# An antibody Fv against a DUF302 domain-containing protein

Our site centres on a lysine at the end of a helix, just before the chain turns through a glycine. It belongs to a DUF302 domain-containing protein from Gammaproteobacteria, and several more lysines surround it. No affinity measurement supports what follows: structures and outcomes alike are computed predictions.

The target: MKETADRFEEIAKSKGLTLFARIDHQKNASKVDLELRPTEVIIFGNPKVGTPLMQCAQEVAIDLPQKVLVTEDSNKKVWLSYNDPNYLVERHAINGCDEVIKKISGVLSKLSEATVAKTKS

The starting Fv: VH: EVQLVESGGGLVQPGGSLRLSCAASGFTLTDYNIHWVRQAPGKGLEWIGEINPETKYTNVHEKFKDRFTISVDKAKNSAYLQMNSLRAEDTAVYYCTRLEPWFDDDDALDVWGQGTLVTVSS VL: DIQLTQSPSSLSASVGDRVTITCRASESLILAGEDDLQWYQQKPGKAPKLLIYAADNLESGVPSRFSGSGSGTDFTLTISSLQPEDFATYYCQQDIYGLTFGQGTKLEIK

This is the structural model for those sequences.
Amino acid sequence: MKETADRFEEIAKSKGLTLFARIDHQKNASKVDLELRPTEVIIFGNPKVGTPLMQCAQEVAIDLPQKVLVTEDSNKKVWLSYNDPNYLVERHAINGCDEVIKKISGVLSKLSEATVAKTKS
Amino acid sequence: EVQLVESGGGLVQPGGSLRLSCAASGFTLTDYNIHWVRQAPGKGLEWIGEINPETKYTNVHEKFKDRFTISVDKAKNSAYLQMNSLRAEDTAVYYCTRLEPWFDDDDALDVWGQGTLVTVSS
Amino acid sequence: DIQLTQSPSSLSASVGDRVTITCRASESLILAGEDDLQWYQQKPGKAPKLLIYAADNLESGVPSRFSGSGSGTDFTLTISSLQPEDFATYYCQQDIYGLTFGQGTKLEIK
Repeated sequence: MKETADRFEEIAKSKGLTLFARIDHQKNASKVDLELRPTEVIIFGNPKVGTPLMQCAQEVAIDLPQKVLVTEDSNKKVWLSYNDPNYLVERHAINGCDEVIKKISGVLSKLSEATVAKTKS
Repeated sequence: EVQLVESGGGLVQPGGSLRLSCAASGFTLTDYNIHWVRQAPGKGLEWIGEINPETKYTNVHEKFKDRFTISVDKAKNSAYLQMNSLRAEDTAVYYCTRLEPWFDDDDALDVWGQGTLVTVSS
Repeated sequence: DIQLTQSPSSLSASVGDRVTITCRASESLILAGEDDLQWYQQKPGKAPKLLIYAADNLESGVPSRFSGSGSGTDFTLTISSLQPEDFATYYCQQDIYGLTFGQGTKLEIK
């Protein structure tokens, strides 16, 4: 679990991306004496991409920056998940930002594939 | 105009140290990863390492890890290569270059400095 | 480290010739359907200059006589009609897993 999240962070940084936050939900849950399987959100991005999207639809900022979810299920299997960026188009009724959406989709796909490929070692 | 300018090269004795500078103009350094690449006389290009100036993540090739350190000064819009325990085989032209982030699809070393010569000789 | 092997190491050609240079990677350079291979030109005493990115995309300001092709592990740089200013050394480069350059191909006047 922690290895996959750390690997994602390393790859993102090596490819010119900024990590804004890692939110360890399991750690937060334990602070209030609640149990949660390992669950971590990694928030990342680059202002050069997010700004054009917000110029297209300012309200999309509520869903930015982009993020991935790293979880461990009850079988100890680790998952890397993310929202399909077309979710932003549908939620905010965006028109005219297809190129930015494609770039976001491509980056999420490349980072995810690189992260899980190194896990297979 | 987008530019990278290296400086700080020169003649140094074996075992000596040297600090190279890479000054960026026309763009904000923290938007790109900065790479150092060297080229010995008559030889090919050799990657040394990189820094993500925003996060300060650094990655230096294992060959140089014990002797070379990469750093950044955001206020001066500059990156640095600190070279210690220099050897004759470190004689080369040293370039800095920037890498387009993966968000832009042209993830390449698109801007290079002119290079600065380091000569290590007794 | 991914090794990039260029062929030939040197090449003599005349103005107007069609020239091909190859680059072979020790591992596939495809990630999410895209090849991460760049081509650079370097003239003596000068810094490298980007020609091609993502295997087949021409950098802005680069003459259309340059083209890239290939996928996976085998890539080719082609100059369709060689000009006097094209005599230089050419390098391929990848940055999927670390960053590496090919050993270079020197293109000389015949």

Binder residues carry VH or VL and are numbered sequentially along each chain; all other residues are the target's. Each variant is built on, and compared with, the best design so far, which we call the template.

## Around Lys15 and the neighbouring helix

We begin with VH E50P and D105N, plus VL L31I and D95W. In the template, VH Glu50 rests on Ser14, VH Asp105 grazes Lys103, VL Leu31 lies against Lys110, Glu113 and Ala114, and VL Asp95 makes a salt bridge and a backbone hydrogen bond with Lys15. The modelled interface is plausibly less stable. No reliable pose emerges, so we can only suspect the lost charge pair or the proline.

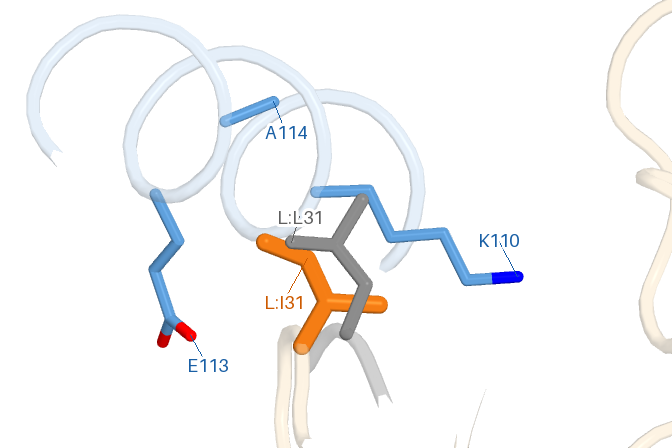
VL L31I beside Lys110, Glu113 and Ala114, with the old side chain gray, the new one orange and target residues blue. The close-ups each come from a single predicted structure, whose polar contacts are dashed; the text follows the consensus of the predictions, so the two can differ.

Next come VH T55V and VL L29I, A32V and I96L. VH Thr55 touches Lys13 and Thr18, while VL Ala32 sits on Ser109 and Lys110 and hydrogen-bonds through its backbone to Glu113. VL Ile96 brushes Lys15, and VL Leu29 has no stable partner. This variant reduces predicted binding. The packing at these positions survives, but hydrogen bonds to Glu113, Lys48 and Leu17 disappear, perhaps through a small shift in pose.

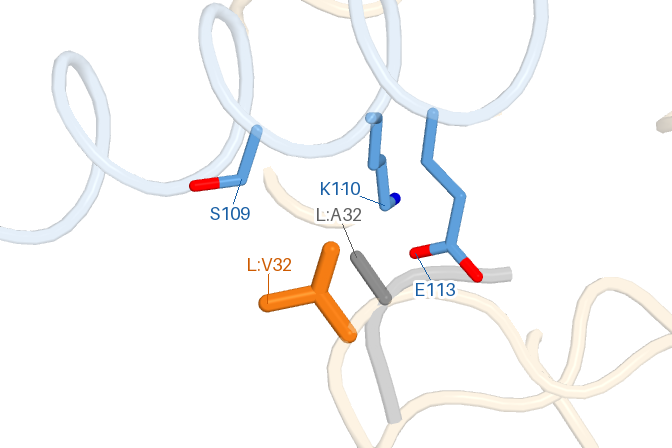
VL A32V with Ser109, Lys110 and Glu113.

## The heavy chain at Lys13 and Asn46

Now take VH T55I and F103Y, where the threonine meets Lys13 and Thr18 and the phenylalanine meets Val49 and Val107. The variant is predicted to bind about as tightly as the template, which we keep. The isoleucine inherits the threonine's partners, while the tyrosine lies against Leu17, Asn46, Lys48 and Val49. Elsewhere, polar contacts come and go, and may cancel.

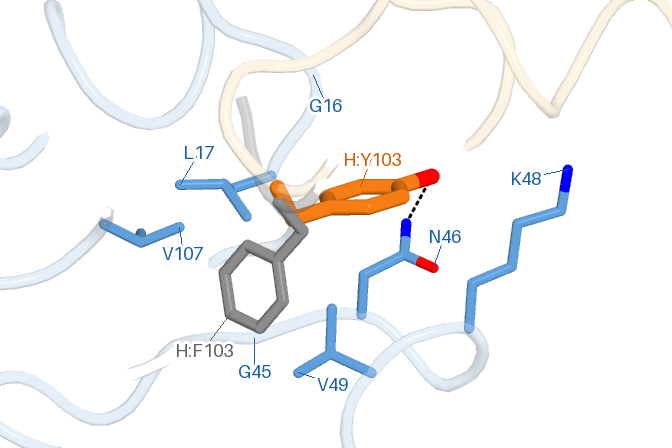
VH F103Y among Leu17, Asn46, Lys48, Val49 and Val107.

We see VH F103Y again, with VH L29I, K56D and Y57W. VH Tyr57 covers Glu10, Lys13 and Ser14; VH Leu29 and Lys56 make no lasting contact. Predicted affinity improves, and this becomes the template. VH Tyr103 now hydrogen-bonds to Asn46, VH Trp57 covers the same helix patch with a larger ring, and VH Asp31 pairs with Lys48. The tyrosine and that salt bridge also appeared in the previous tie, so the new hydrogen bond or the accompanying substitutions probably matter.

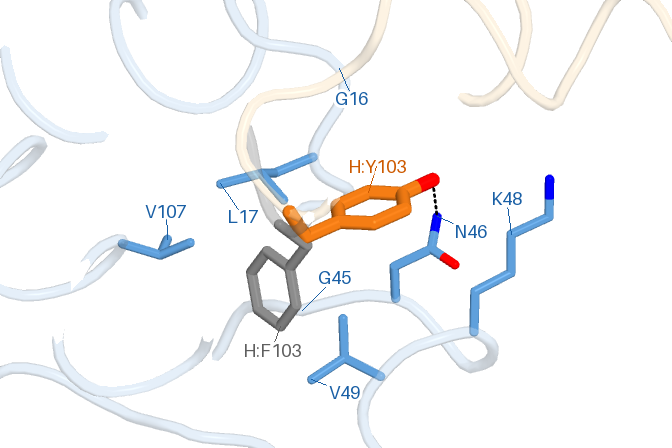
VH F103Y near Leu17, Asn46, Lys48 and Val49.

VH D31G and VL L31F replace that partner of Lys48 and the leucine on Lys110, Glu113 and Ala114. In the computed complex, this variant binds less favorably. The glycine only skims Asn46 and the phenylalanine keeps just Ala114, so either lost charge pairing or poorer packing could be responsible.

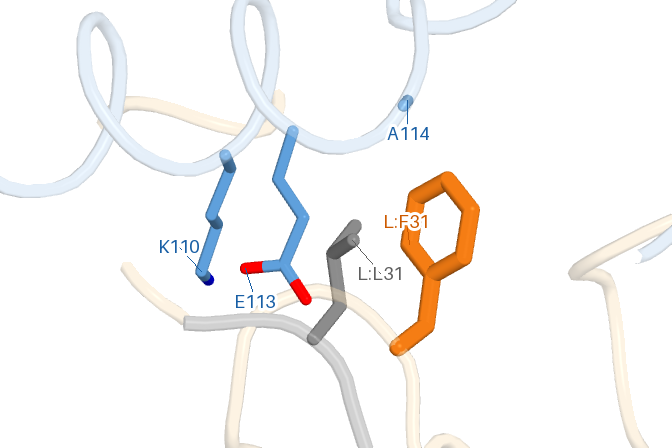
VL L31F facing Lys110, Glu113 and Ala114.

Consider VH N33S and Y103R. The asparagine hydrogen-bonds to the backbone of Lys13 and Ser14, and the tyrosine occupies the patch around Asn46. There is reason to expect much weaker binding, and the pose becomes uncertain. Serine may be too short for those bonds, and arginine brings positive charge close to Lys48.

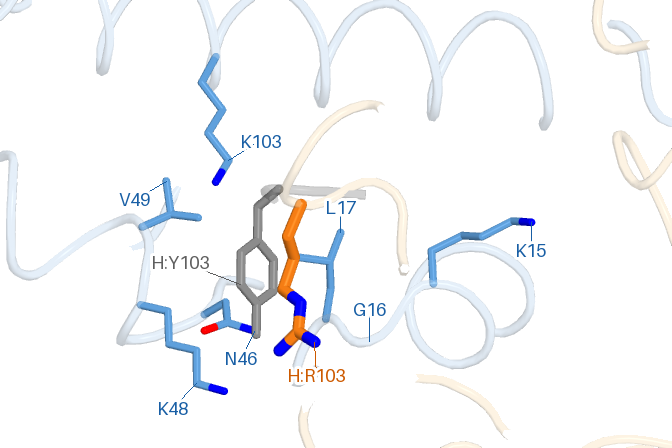
VH Y103R near Leu17, Asn46, Lys48 and Val49.

With VH T55D and VL D36I, we change the threonine on Lys13 and Thr18 and an aspartate with no regular target contact. The predicted interface is plausibly more stable, and both substitutions enter the template. VH Asp55 forms a salt bridge with Lys13, which neither valine nor isoleucine could offer. That is the likely explanation, though the VL change may contribute.

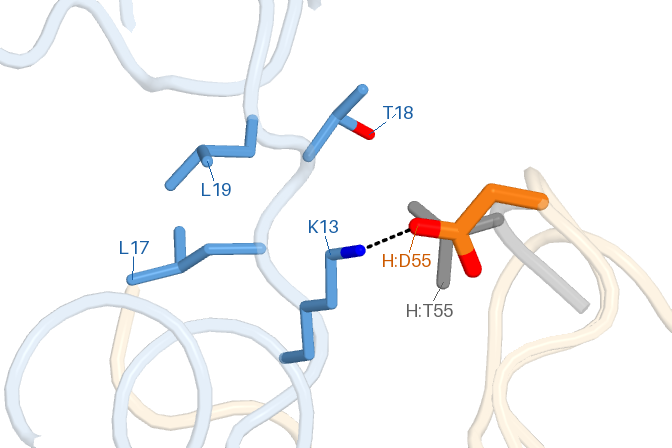
VH T55D beside Lys13 and Thr18.

## Across both chains, from Lys48 to Lys118

VH D31Q, N33Q and Y103L arrive with VL D95W. The old residues engage, respectively, Lys48, the Lys13–Ser14 backbone, the Asn46 patch and Lys15. The variant reduces modelled binding. Salt bridges to Lys48, Lys15 and Lys13 all go, VH Gln33 keeps its hydrogen bond only to Ser14, and VH Leu103 hardly reaches Val107. The lysines still have neighbours, but packing seems a poor replacement for opposite charge.

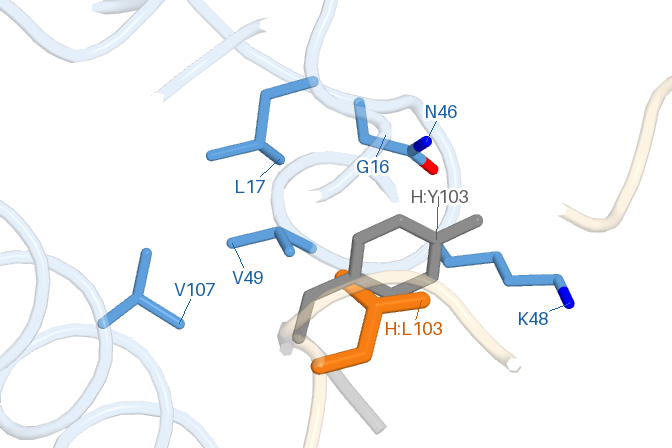
VH Y103L with Leu17, Asn46, Val49 and Val107.

Next are VH E54D and L99F, with VL A32F and Y97Q. The VH residues only graze Thr18 and Ser14, respectively; VL Ala32 meets Ser109, Lys110 and Glu113, and VL Tyr97 lies on Ala114 and Lys118. Predicted binding is looser. VH Asp54 hydrogen-bonds to Thr18 and VH Phe99 reaches Lys15, but VL Phe32 leaves Lys110 and VL Gln97 merely brushes Lys118. The light chain's losses may outweigh those gains.

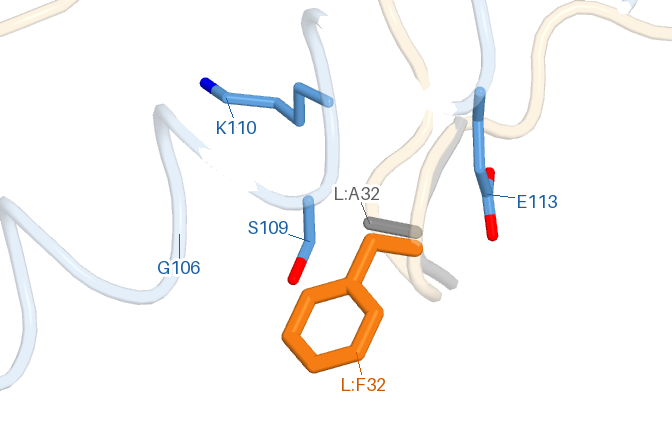
VL A32F next to Ser109, Lys110 and Glu113.

VH E50K, L99M and Y103Q, together with VL L31P, alter two neighbours of Ser14, the ring at Asn46 and the leucine near Ala114. Expected affinity falls sharply. Without a dependable pose we cannot divide the blame, although adding lysine against a lysine-rich surface while removing the ring looks unfavorable.

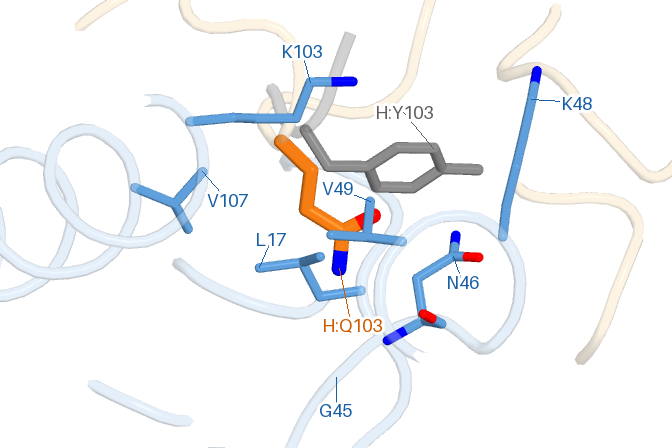
VH Y103Q among Leu17, Asn46, Lys48 and Val49.

Then we have VH W102E and VL Y97L. The tryptophan packs against Lys15, Lys110 and Leu111, with a main-chain hydrogen bond to Lys15; the tyrosine covers Ala114 and Lys118. The variant binds less favorably in the model. VH Glu102 keeps the hydrogen bond and pairs with Lys110, but gives up the tryptophan's packing, while VL Leu97 loses Ala114. A new salt bridge apparently cannot repay the loss of both rings.

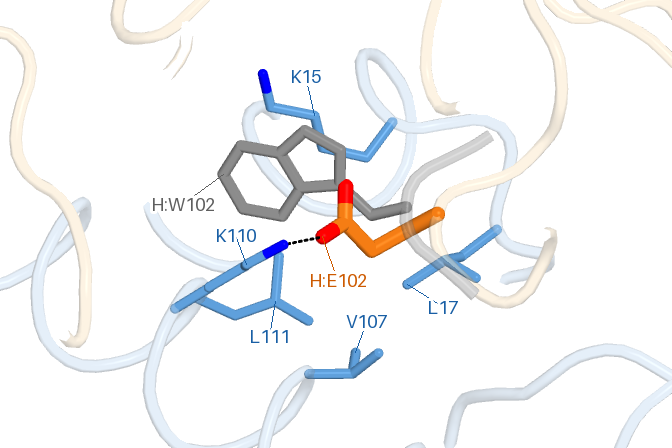
VH W102E with Lys15, Leu17, Val107, Lys110 and Leu111.

## The Thr18 edge and the CDR-H3 loop

Take VH N52T, E54D and D105E, with VL L31G. VH Asn52 hydrogen-bonds to the backbone of Lys13 and Leu17, the two acids skim Thr18 and Lys103, and VL Leu31 rests on the Ala114 helix. We expect far weaker binding, and no trustworthy pose is found. Losing the asparagine's amide and the leucine's bulk could loosen both chains at once.

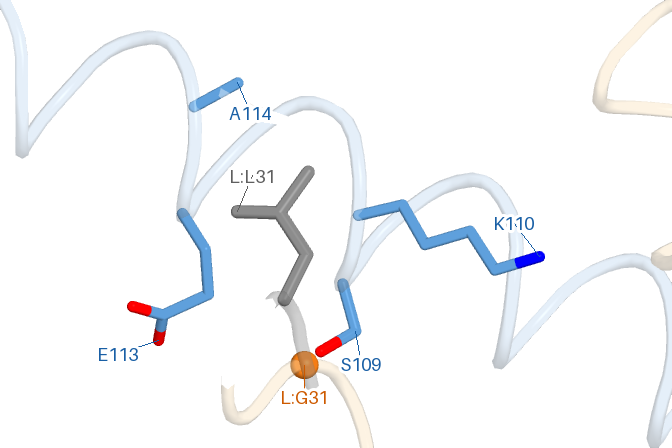
VL L31G beside Lys110, Glu113 and Ala114.

Now come VH E54I and D106E, with VL I30R and G33N. VH Glu54 brushes Thr18, VL Ile30 brushes Glu113, and the others have no persistent partner. The modelled interface is plausibly more stable, so all four join the template. VH Ile54 settles against Thr18, and VH Asp55 gains a hydrogen bond to it. A closer fit to this strand is a reasonable explanation, since VL Arg30 still only grazes Glu113.

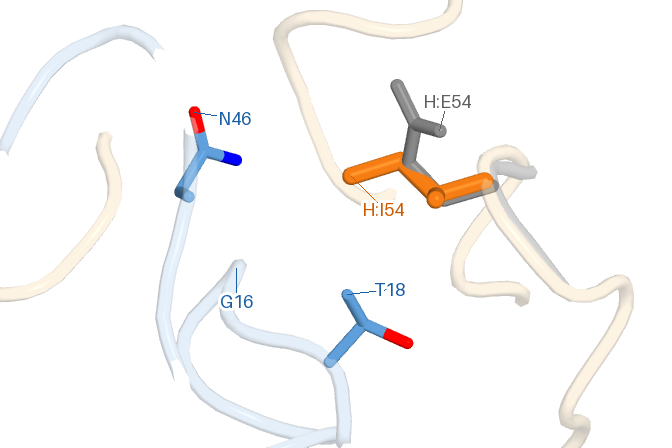
VH E54I near Gly16, Thr18 and Asn46.

VH W57Y and P101E change the ring over Glu10, Lys13 and Ser14 and a proline lightly touching Lys15 and Gly16. This variant greatly reduces predicted binding. The tyrosine keeps the same partners. VH Glu101 pairs with Lys48, but VH Asp31 loses that bridge and VH Trp102 loses its main-chain bond to Lys15. We can infer that the proline helps shape CDR-H3, though it was not changed alone.

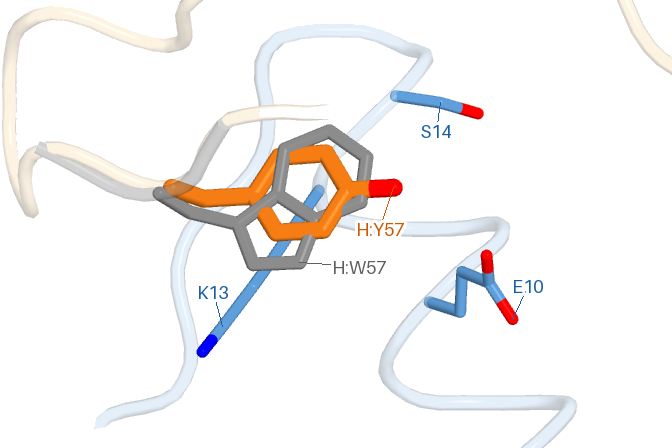
VH W57Y over Glu10, Lys13 and Ser14.

Consider VH D55V with VL A32V, D95E and I96R. VH Asp55 engages Lys13 and Thr18, VL Ala32 meets Ser109, Lys110 and Glu113, VL Asp95 pairs with Lys15, and VL Ile96 grazes Lys15 and Ala114. Predicted binding is far looser. VL Val32 and Glu95 preserve their predecessors' contacts, and VL Arg96 touches only lightly. VH Val55, however, loses the salt bridge and hydrogen bond, while bonds to Asn46 and Ala114 also vanish. Those polar losses are the likely cost.

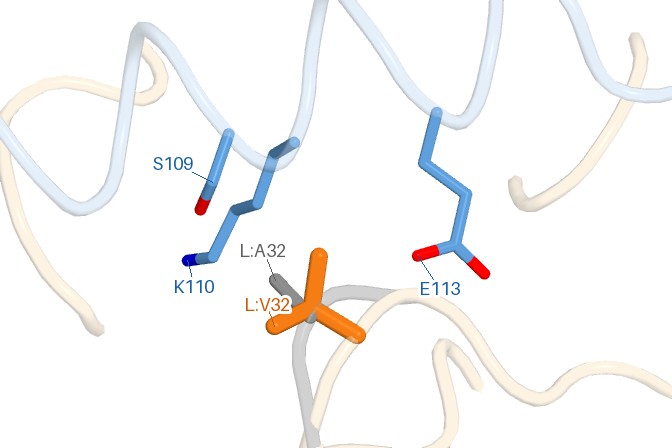
VL A32V against Ser109, Lys110 and Glu113.

VH E100I and A108G replace two CDR-H3 residues that make no sustained contact with the target. Computed affinity improves, and we carry both forward. Neither new residue engages the target, yet VH Tyr103 now packs against Gly16, VH Asp105 against Lys103, and VL Leu31 against Lys110. The effect is presumably indirect, perhaps through loop shape.

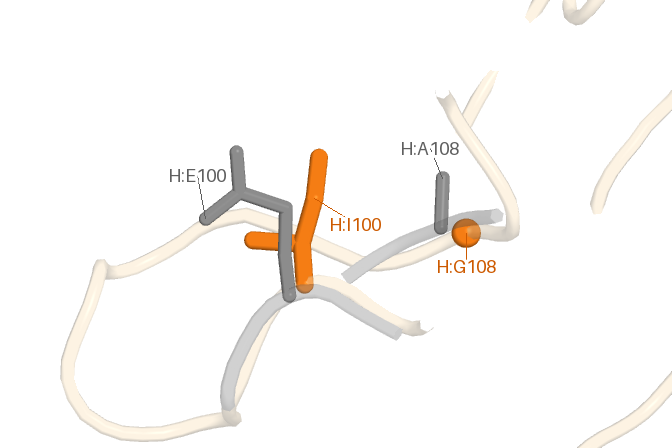
VH E100I and A108G, with no target residue near enough to draw.

## The whole interface

That variant is the best overall, with a confidently modelled interface and far better predicted binding than the start. It carries VH L29I, E54I, T55D, K56D, Y57W, E100I, F103Y, D106E and A108G, plus VL I30R, G33N and D36I.

Its sequence: VH: EVQLVESGGGLVQPGGSLRLSCAASGFTITDYNIHWVRQAPGKGLEWIGEINPIDDWTNVHEKFKDRFTISVDKAKNSAYLQMNSLRAEDTAVYYCTRLIPWYDDEDGLDVWGQGTLVTVSS VL: DIQLTQSPSSLSASVGDRVTITCRASESLRLANEDILQWYQQKPGKAPKLLIYAADNLESGVPSRFSGSGSGTDFTLTISSLQPEDFATYYCQQDIYGLTFGQGTKLEIK

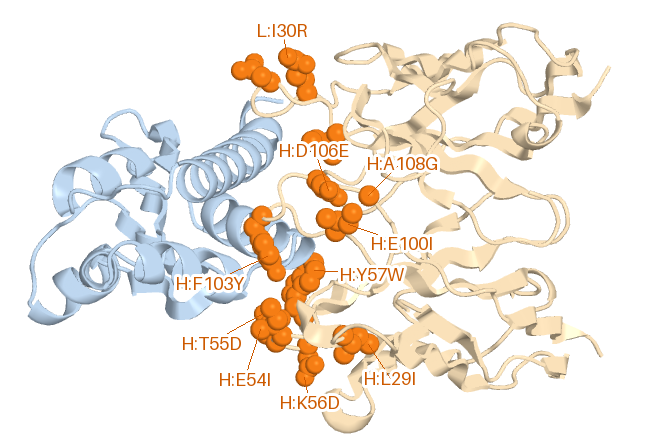
The final complex, with the target pale blue, the binder pale orange and side chains that differ from the start as orange spheres.

So what does this target want? Most substitutions came in groups, but the predictions favor acids facing its lysines: VH Asp55 at Lys13, VL Asp95 at Lys15, VH Asp31 at Lys48 and VL Glu34 at Lys110. They favor amides at VH 33 and 52, both asparagine here, to meet the backbone where the helix ends.

They also favor aromatic rings: VH Trp57 over Lys13, VH Trp102 between Lys15 and Leu111, VH Tyr103 at Asn46 and VL Tyr97 on Ala114. VH Ile54 suits Thr18, while VL Leu31 and the small VL Ala32 suit the helix around Lys110. The predictions argue against trading the rings for non-aromatic side chains, removing the paired acids, putting positive charge at VH 50 or 103, or replacing VH Pro101.